Client: The most distinctive residue of this site is an arginine on a loop of the target, a cupin domain-containing protein from Rhodocyclales.

The target sequence is: MIFRHNDMHVEHKTGIHDGQGEVSLRYLIERNTHPNLRLLTWMHVAPGASVGLHHHRLETEYYLLLKGAVRVNDNGSISDMHAGDLLQTASGQGHALENIGDETADLLVFVVTHAEHPLNTRSSV

My starting minibinder is: NSSSVLYMTKKQFETSMRYDAQMMRRARELLESGEISREEHEALMREIEEMMQNVIEHYKRSQAQQ

Modelled complex:
């Protein structure tokens, strides 16, 4: 089955996770469609925009930089990423990201969850 | 004009602690409903406390670097 670009939901955020500027998320699949692949998005980060520092719990998030240049806080270590680089943030770790370039930065973002963990059940409302 | 990615802000720290408190409340609900045992609840609480400690240590390092 082909998921068409124009049918995907796009969410626009200003100041995501108490960051700055504009970030958009294109959901390549709907959120929570799979028990263990919670998120699969194509993220666009405007020049100078950022995703503020936040921590992950009972999941691992990956940022694959496809285009542009970003600076990351990798659980307290500051580093720059270039196209092709992958950031892994495991359970209990935090990260932040800033576009340090003058063009939109493109990232593939996905989250693998600890789906069988009692605190990750979908039964809560 | 400080970069928002260099340091953990107090607001970011408090948001993170709030999520951990929510997880603790959910773990208690599972115990009270009988979905988990007392031993399972104690194990969940230790796991959540470890995640909280990692955030606390991150915040302390961030403050020491400012």
């Amino acid at each position: 089955m082909i998921f068409r670009h124009n049918d995907m939901h796009v969410e626009h955020k200003t100041g995501i996770h108490d960051g700055q500027g504009e970030v958009s998320l294109r959901y390549l699949i709907e959120r929570n469609t799979h028990p263990n692949l919670r998120l699969l998005t194509w993220m666009h980060v405007a020049p100078g925009a950022s995703v503020g520092l936040h921590h992950h719990r009972l999941e691992t998030e990956y940022y694959l930089l496809l285009k542009g240049a970003v600076r990351v806080n990798d659980n307290g270590s500051i580093s720059d990423m270039h196209a092709g680089d992958l950031l892994q943030t495991a359970s209990g770790q935090g990260h932040a990201l800033e576009n340090i370039g003058d063009e939109t930065a493109d990232l593939l973002v996905f989250v693998v969850t600890h789906a069988e963990h009692p605190l990750n059940t979908r039964s809560s409302v | 004009n400080s970069s928002s990615v260099l340091y953990m802000t107090k607001k970011q720290f408090e948001t993170s602690m709030r999520y951990d408190a929510q997880m603790m409340r959910r773990a208690r609900e599972l115990l009270e409903s009988g979905e988990i045992s007392r031993e399972e609840h104690e194990a969940l609480m230790r796991e959540i406390e470890e995640m909280m400690q990692n955030v606390i240590e991150h915040y302390k390092r961030s403050q020491a670097q400012q």

How do they meet?

Consultant: That arginine, Arg57, touches both binder helices, while the binder's N-terminal tail lies along the target's strands. All structures and effects here are predictions, with no binding measurements behind them.

Client: In the binder's tail, Leu6 rests on the target's Ile78. What does Leu6→Phe do?

Consultant: It underperforms the starting design in silico. The ring reaches more of the target, including Arg71, Ala96 and Glu98, but the binder's Ser4 and Val5 lose hydrogen bonds. The extra bulk may displace the tail.

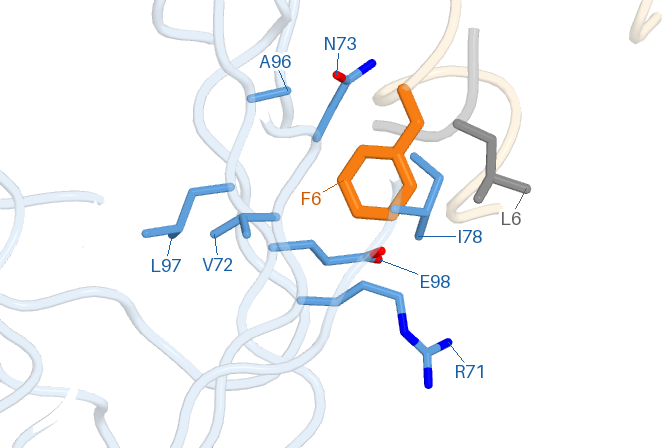
Leu6→Phe near Arg71, Ile78 and Glu98, with the old side chain gray, the new one orange and target residues blue. These views use one predicted model apiece and draw its polar contacts as dashes; the text goes by what most predictions agree on, which may be fewer bonds.

Client: In the first helix, Ser16 hydrogen-bonds to the target's Arg57 and Tyr19 leans on it. What about Ser16→Glu/Tyr19→Gln?

Consultant: The modelled interface improves, making this the running best. Glu16 forms a salt bridge with Arg57, lies against the target's His54 and His55, and hydrogen-bonds to the His55 backbone. Gln19 also hydrogen-bonds to Arg57. Both plausibly suit a positively charged hydrogen-bond donor, though this variant cannot divide the credit.

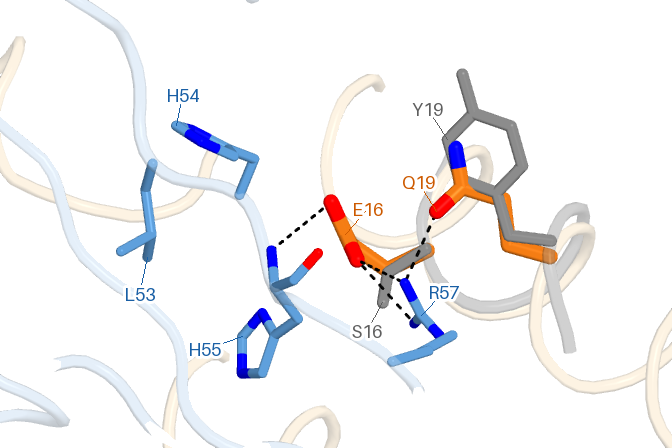
Ser16→Glu/Tyr19→Gln beside the target's His54, His55 and Arg57.

Client: Leu6 now lies across the target's strands, its backbone bonded to Asn73. The binder's His58, in the second helix, hydrogen-bonds to the target's His55 and Asn75. How does Leu6→Trp/His58→Trp fare?

Consultant: The pair is predicted to be harmful. Both tryptophans find surface to lie on, but those hydrogen bonds disappear. Packing apparently fails to replace them, and either substitution could be responsible.

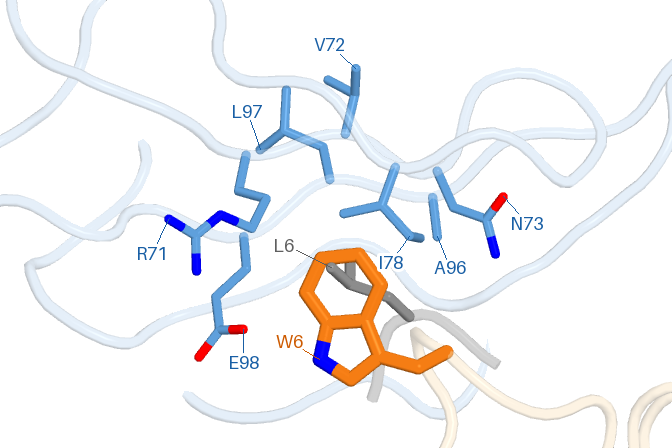
Leu6→Trp with the target's Arg71, Asn73, Ile78 and Glu98.

Client: Tyr7, also in the tail, touches the target's Ile78. And Tyr7→Leu?

Consultant: Computed binding goes up, and the running best gains Leu7. It only grazes the target's Leu53, so the contacts do not explain the gain.

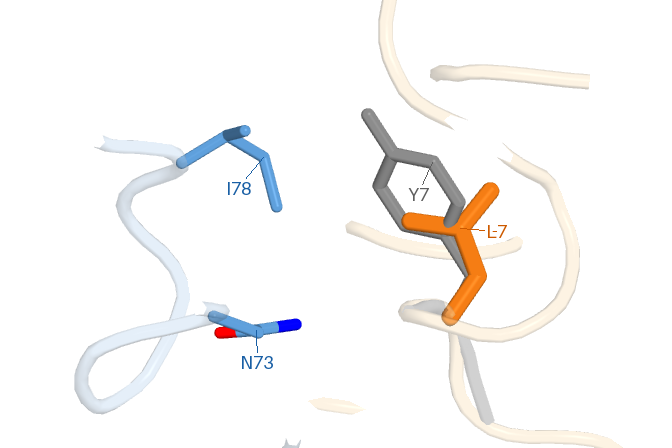
Tyr7→Leu near the target's Asn73 and Ile78.

Client: Glu16 pairs with the target's Arg57 and contacts His54 and His55. What happens with Glu16→Gln?

Consultant: It is predicted to be very damaging. Gln16 keeps the bond to the His55 backbone, but the salt bridge goes, as does Gln19's hydrogen bond to Arg57. Glutamine is nearly glutamate's shape but neutral, which points to the charge as what matters.

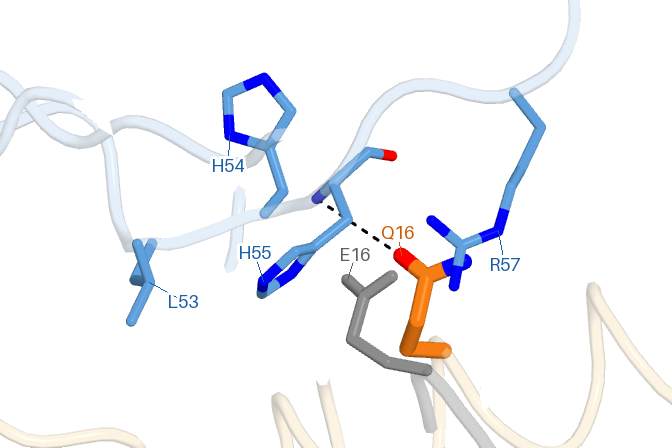
Glu16→Gln beside the target's His54, His55 and Arg57.

Client: Gln19 hydrogen-bonds to the target's Arg57, and Glu47, in the second helix, to its His117. What about Gln19→Ser/Glu47→Ser?

Consultant: The modelled interface deteriorates sharply. Ser19 still touches Arg57 without bonding to it, and Ser47 makes no lasting contact. Serine is probably too short to reach these partners, although the two effects cannot be separated.

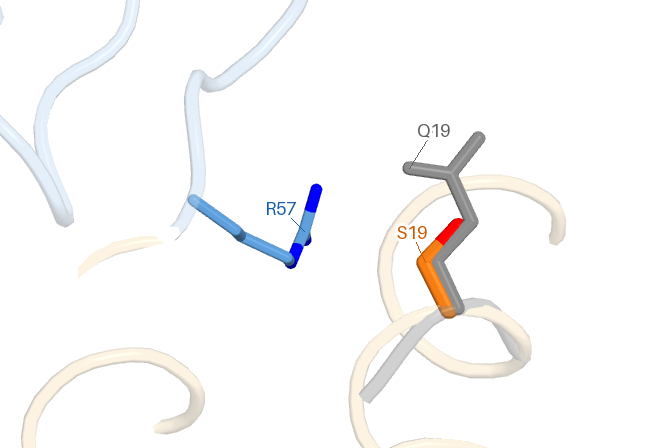
Gln19→Ser beside the target's Arg57.

Client: Near the end of the second helix, Arg61 brushes the target's Asn75 and Gly76. Does Arg61→Lys matter?

Consultant: It is predicted to be harmless, with no clear gain, so the running best keeps arginine. Lys61 rests on Gly76. Either long, positive side chain seems to suit this edge.

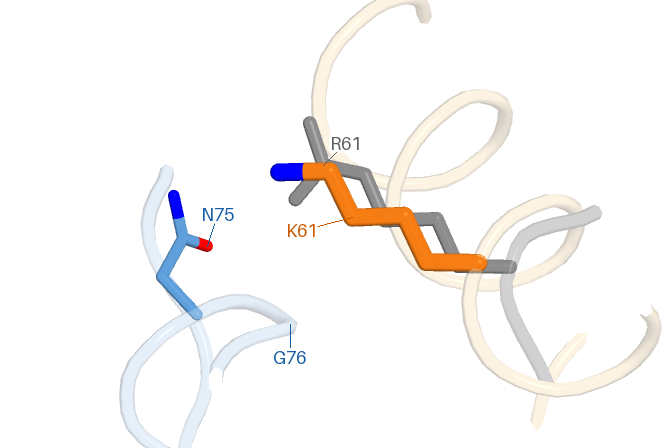
Arg61→Lys near the target's Asn75 and Gly76.

Client: Glu16 and Gln19 both engage the target's Arg57. How about Glu16→Gln/Gln19→Asn?

Consultant: This variant underperforms badly in silico. Gln16 stays on the target's His55, but neither new residue holds Arg57. Gln16 alone already carries a large predicted cost, so this says little about the shorter Asn19.

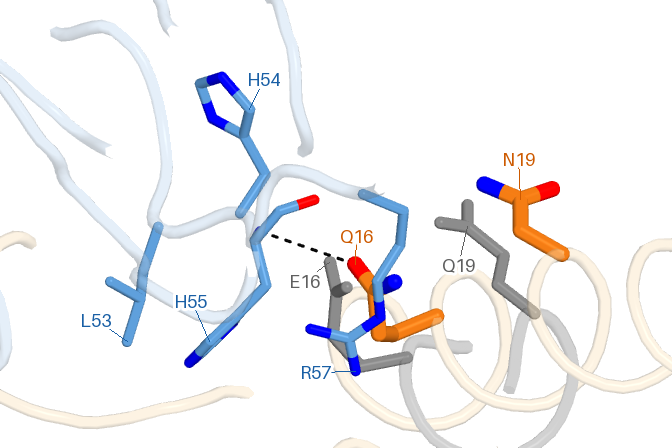
Glu16→Gln/Gln19→Asn with the target's His54, His55 and Arg57.

Client: What does Glu16→Lys do to the salt bridge with the target's Arg57?

Consultant: Computed binding goes down steeply, and the binder can no longer be placed reliably. There are no trustworthy contacts to read, but repulsion between lysine and arginine is a likely cause.

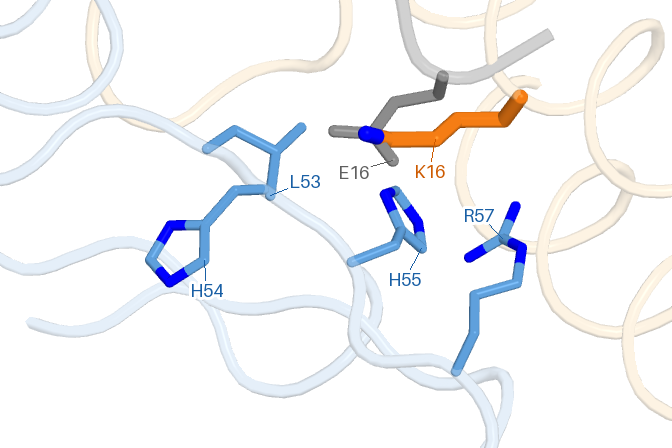
Glu16→Lys with the target's His54, His55 and Arg57.

Client: Leu7 skims the target's Leu53, and Ile36, in the loop between the binder's helices, skims its Pro118. What about Leu7→Pro/Ile36→Asn?

Consultant: Together they are predicted to be highly harmful. Neither new residue keeps a steady contact, and the binder's Val5 and Leu6 lose some packing. Proline may constrain the tail, or asparagine may unsettle the loop; such faint original contacts hardly explain the drop.

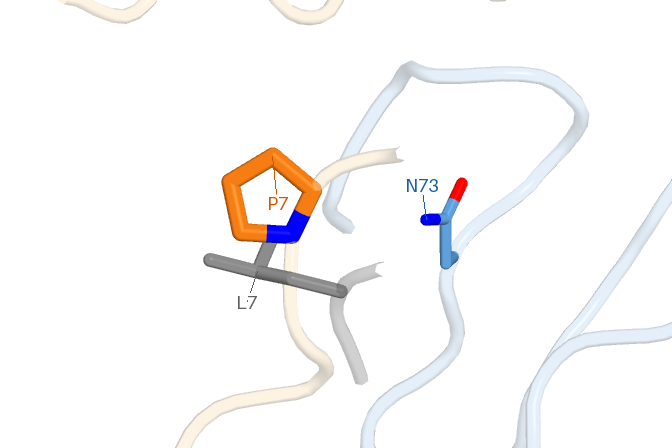
Leu7→Pro near the target's Asn73.

Client: Val5 in the tail touches the target's Gln20, Ser50 and Glu98, while Gln19 bonds to its Arg57. And Val5→Ser/Gln19→Tyr?

Consultant: The pair is predicted to be tolerated, scarcely differing from the running best, which stays. Ser5 hydrogen-bonds to Glu98, and Tyr19 lies against Arg57 without a hydrogen bond. Unless the substitutions offset each other, Glu16 probably supplies more of the earlier gain than Gln19.

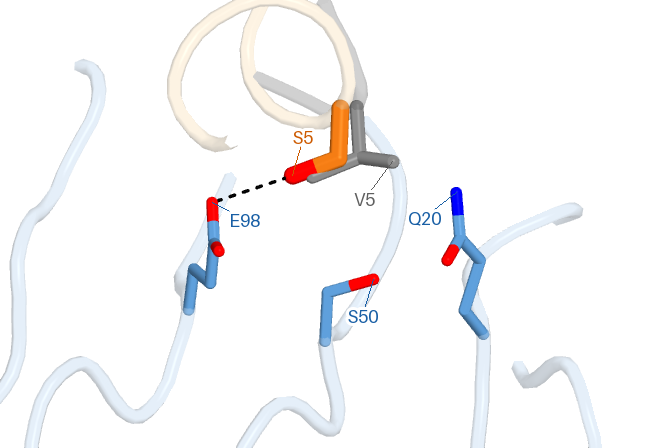
Val5→Ser with the target's Gln20, Ser50 and Glu98.

Client: Glu47 touches and hydrogen-bonds to the target's His117. How does Glu47→Lys compare?

Consultant: The modelled interface deteriorates severely. Lys47 makes only glancing contact with the target's Leu58 and His117, and the binder's Ile48 comes off the target's Leu119. His117 may need a hydrogen-bond acceptor, which lysine's side chain is not.

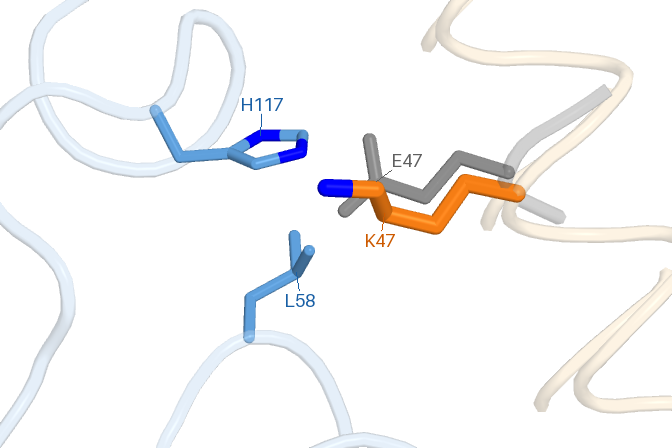
Glu47→Lys near the target's Leu58 and His117.

Client: In the second helix, Leu44 sits against the target's Leu119, and Val55 against the target's His55. What about Leu44→Glu/Val55→His?

Consultant: They are predicted to be severely damaging, leaving the binder's position uncertain. A charge beside a leucine could be costly, as could a larger polar ring in valine's place, but neither is isolated here.

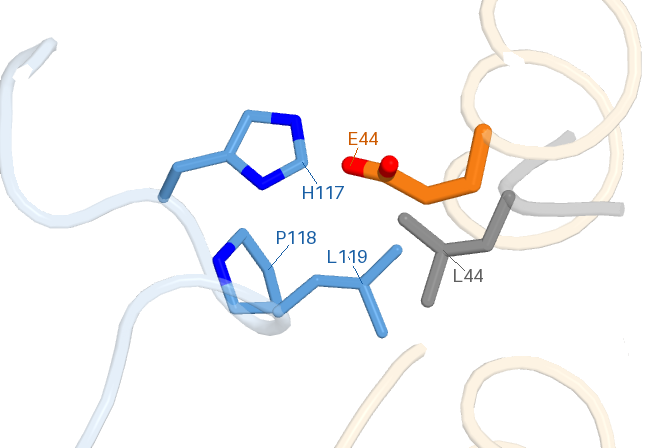
Leu44→Glu with the target's His117, Pro118 and Leu119.

Client: Back at Glu47 and its bond to the target's His117, what does Glu47→Val do?

Consultant: Computed binding goes down a long way. Val47 has no persistent target contact, and Ile48 again leaves the target's Leu119. Serine, lysine and valine all miss the His117 bond, suggesting that glutamate's reach and carboxylate help seat this helix.

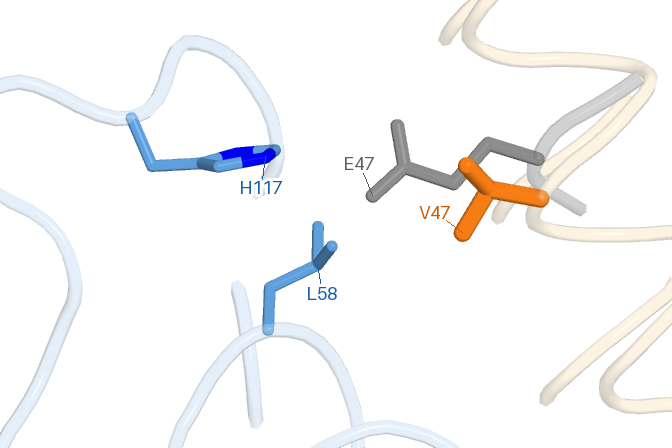
Glu47→Val near the target's Leu58 and His117.

Client: In the first helix, Gln12 hydrogen-bonds to the backbone of the target's His17, and Met23 touches the target's Arg57 and Leu58. How about Gln12→Asn/Met23→Leu?

Consultant: This variant outperforms the running best in silico and replaces it. Asn12 keeps the His17 bond and adds one to the target's Asp18. Leu23 stays on Arg57 but trades Leu58 for the target's Leu119. The shorter amide may fit that polar loop better, and leucine may extend the hydrophobic patch; either could account for the gain.

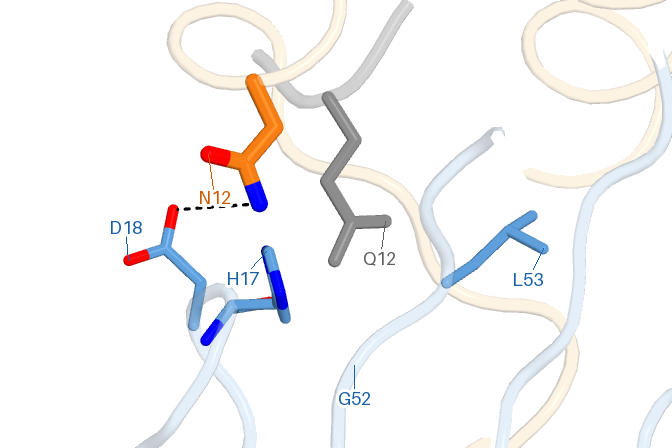
Gln12→Asn beside the target's His17 and Asp18.

Client: Glu16 holds the target's His54, His55 and Arg57, and Ile48 touches its Leu119. What happens with Glu16→Ala/Ile48→Phe?

Consultant: The variant underperforms by a wide margin in silico. Ala16 still touches His55 and bonds to Arg57 through the backbone, but cannot form the salt bridge. Phe48 remains on Leu119. The missing charge fits the other results at position 16, though phenylalanine may contribute.

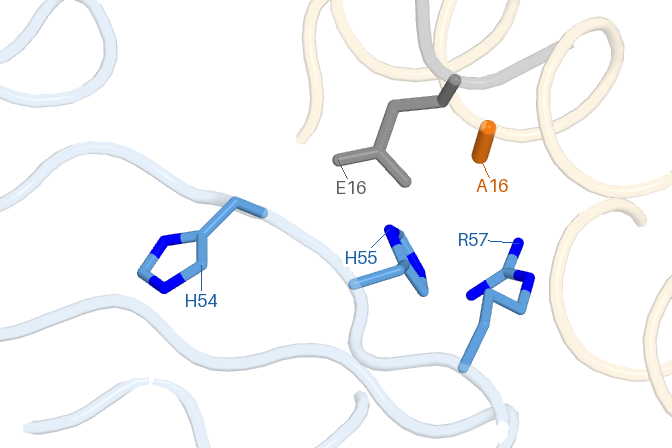
Glu16→Ala beside the target's His54, His55 and Arg57.

Client: Which design comes out best overall?

Consultant: The one carrying Tyr7→Leu/Gln12→Asn/Ser16→Glu/Tyr19→Gln/Met23→Leu. It far outperforms the starting design in silico, and its interface is predicted with confidence.

Its sequence is: NSSSVLLMTKKNFETEMRQDAQLMRRARELLESGEISREEHEALMREIEEMMQNVIEHYKRSQAQQ

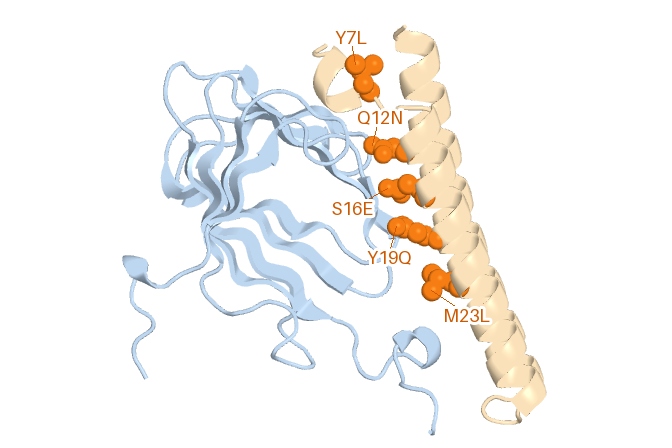
The final complex, with the target pale blue, the binder pale orange and side chains that differ from the start as orange spheres.

Client: So what does this target want from a binder?

Consultant: The predictions most clearly favor two binder glutamates: Glu16, facing the target's Arg57 and His55, and Glu47, facing its His117. The binder's Asp20 adds another salt bridge to Arg57, while position 19 appears to accept glutamine or tyrosine.

Around the target's Pro118 and Leu119, the best model places hydrophobic side chains: the binder's Leu23, Leu30, Leu44 and Ile48. Hydrogen-bonding residues meet the polar parts, with the binder's Asn12 at the target's His17 and Asp18, and the binder's His58 at the target's His55 and Asn75. Support for these comes from contacts and paired substitutions, so it is less direct. In the tail, leucine is favored at positions 6 and 7.

The predictions argue against neutralizing or reversing the charge at 16 or 47, and against large aromatic rings at 6. Pro7, Asn36, Glu44, and a histidine at binder position 55 or tryptophan at 58 are also suspect, although each appears only alongside another substitution.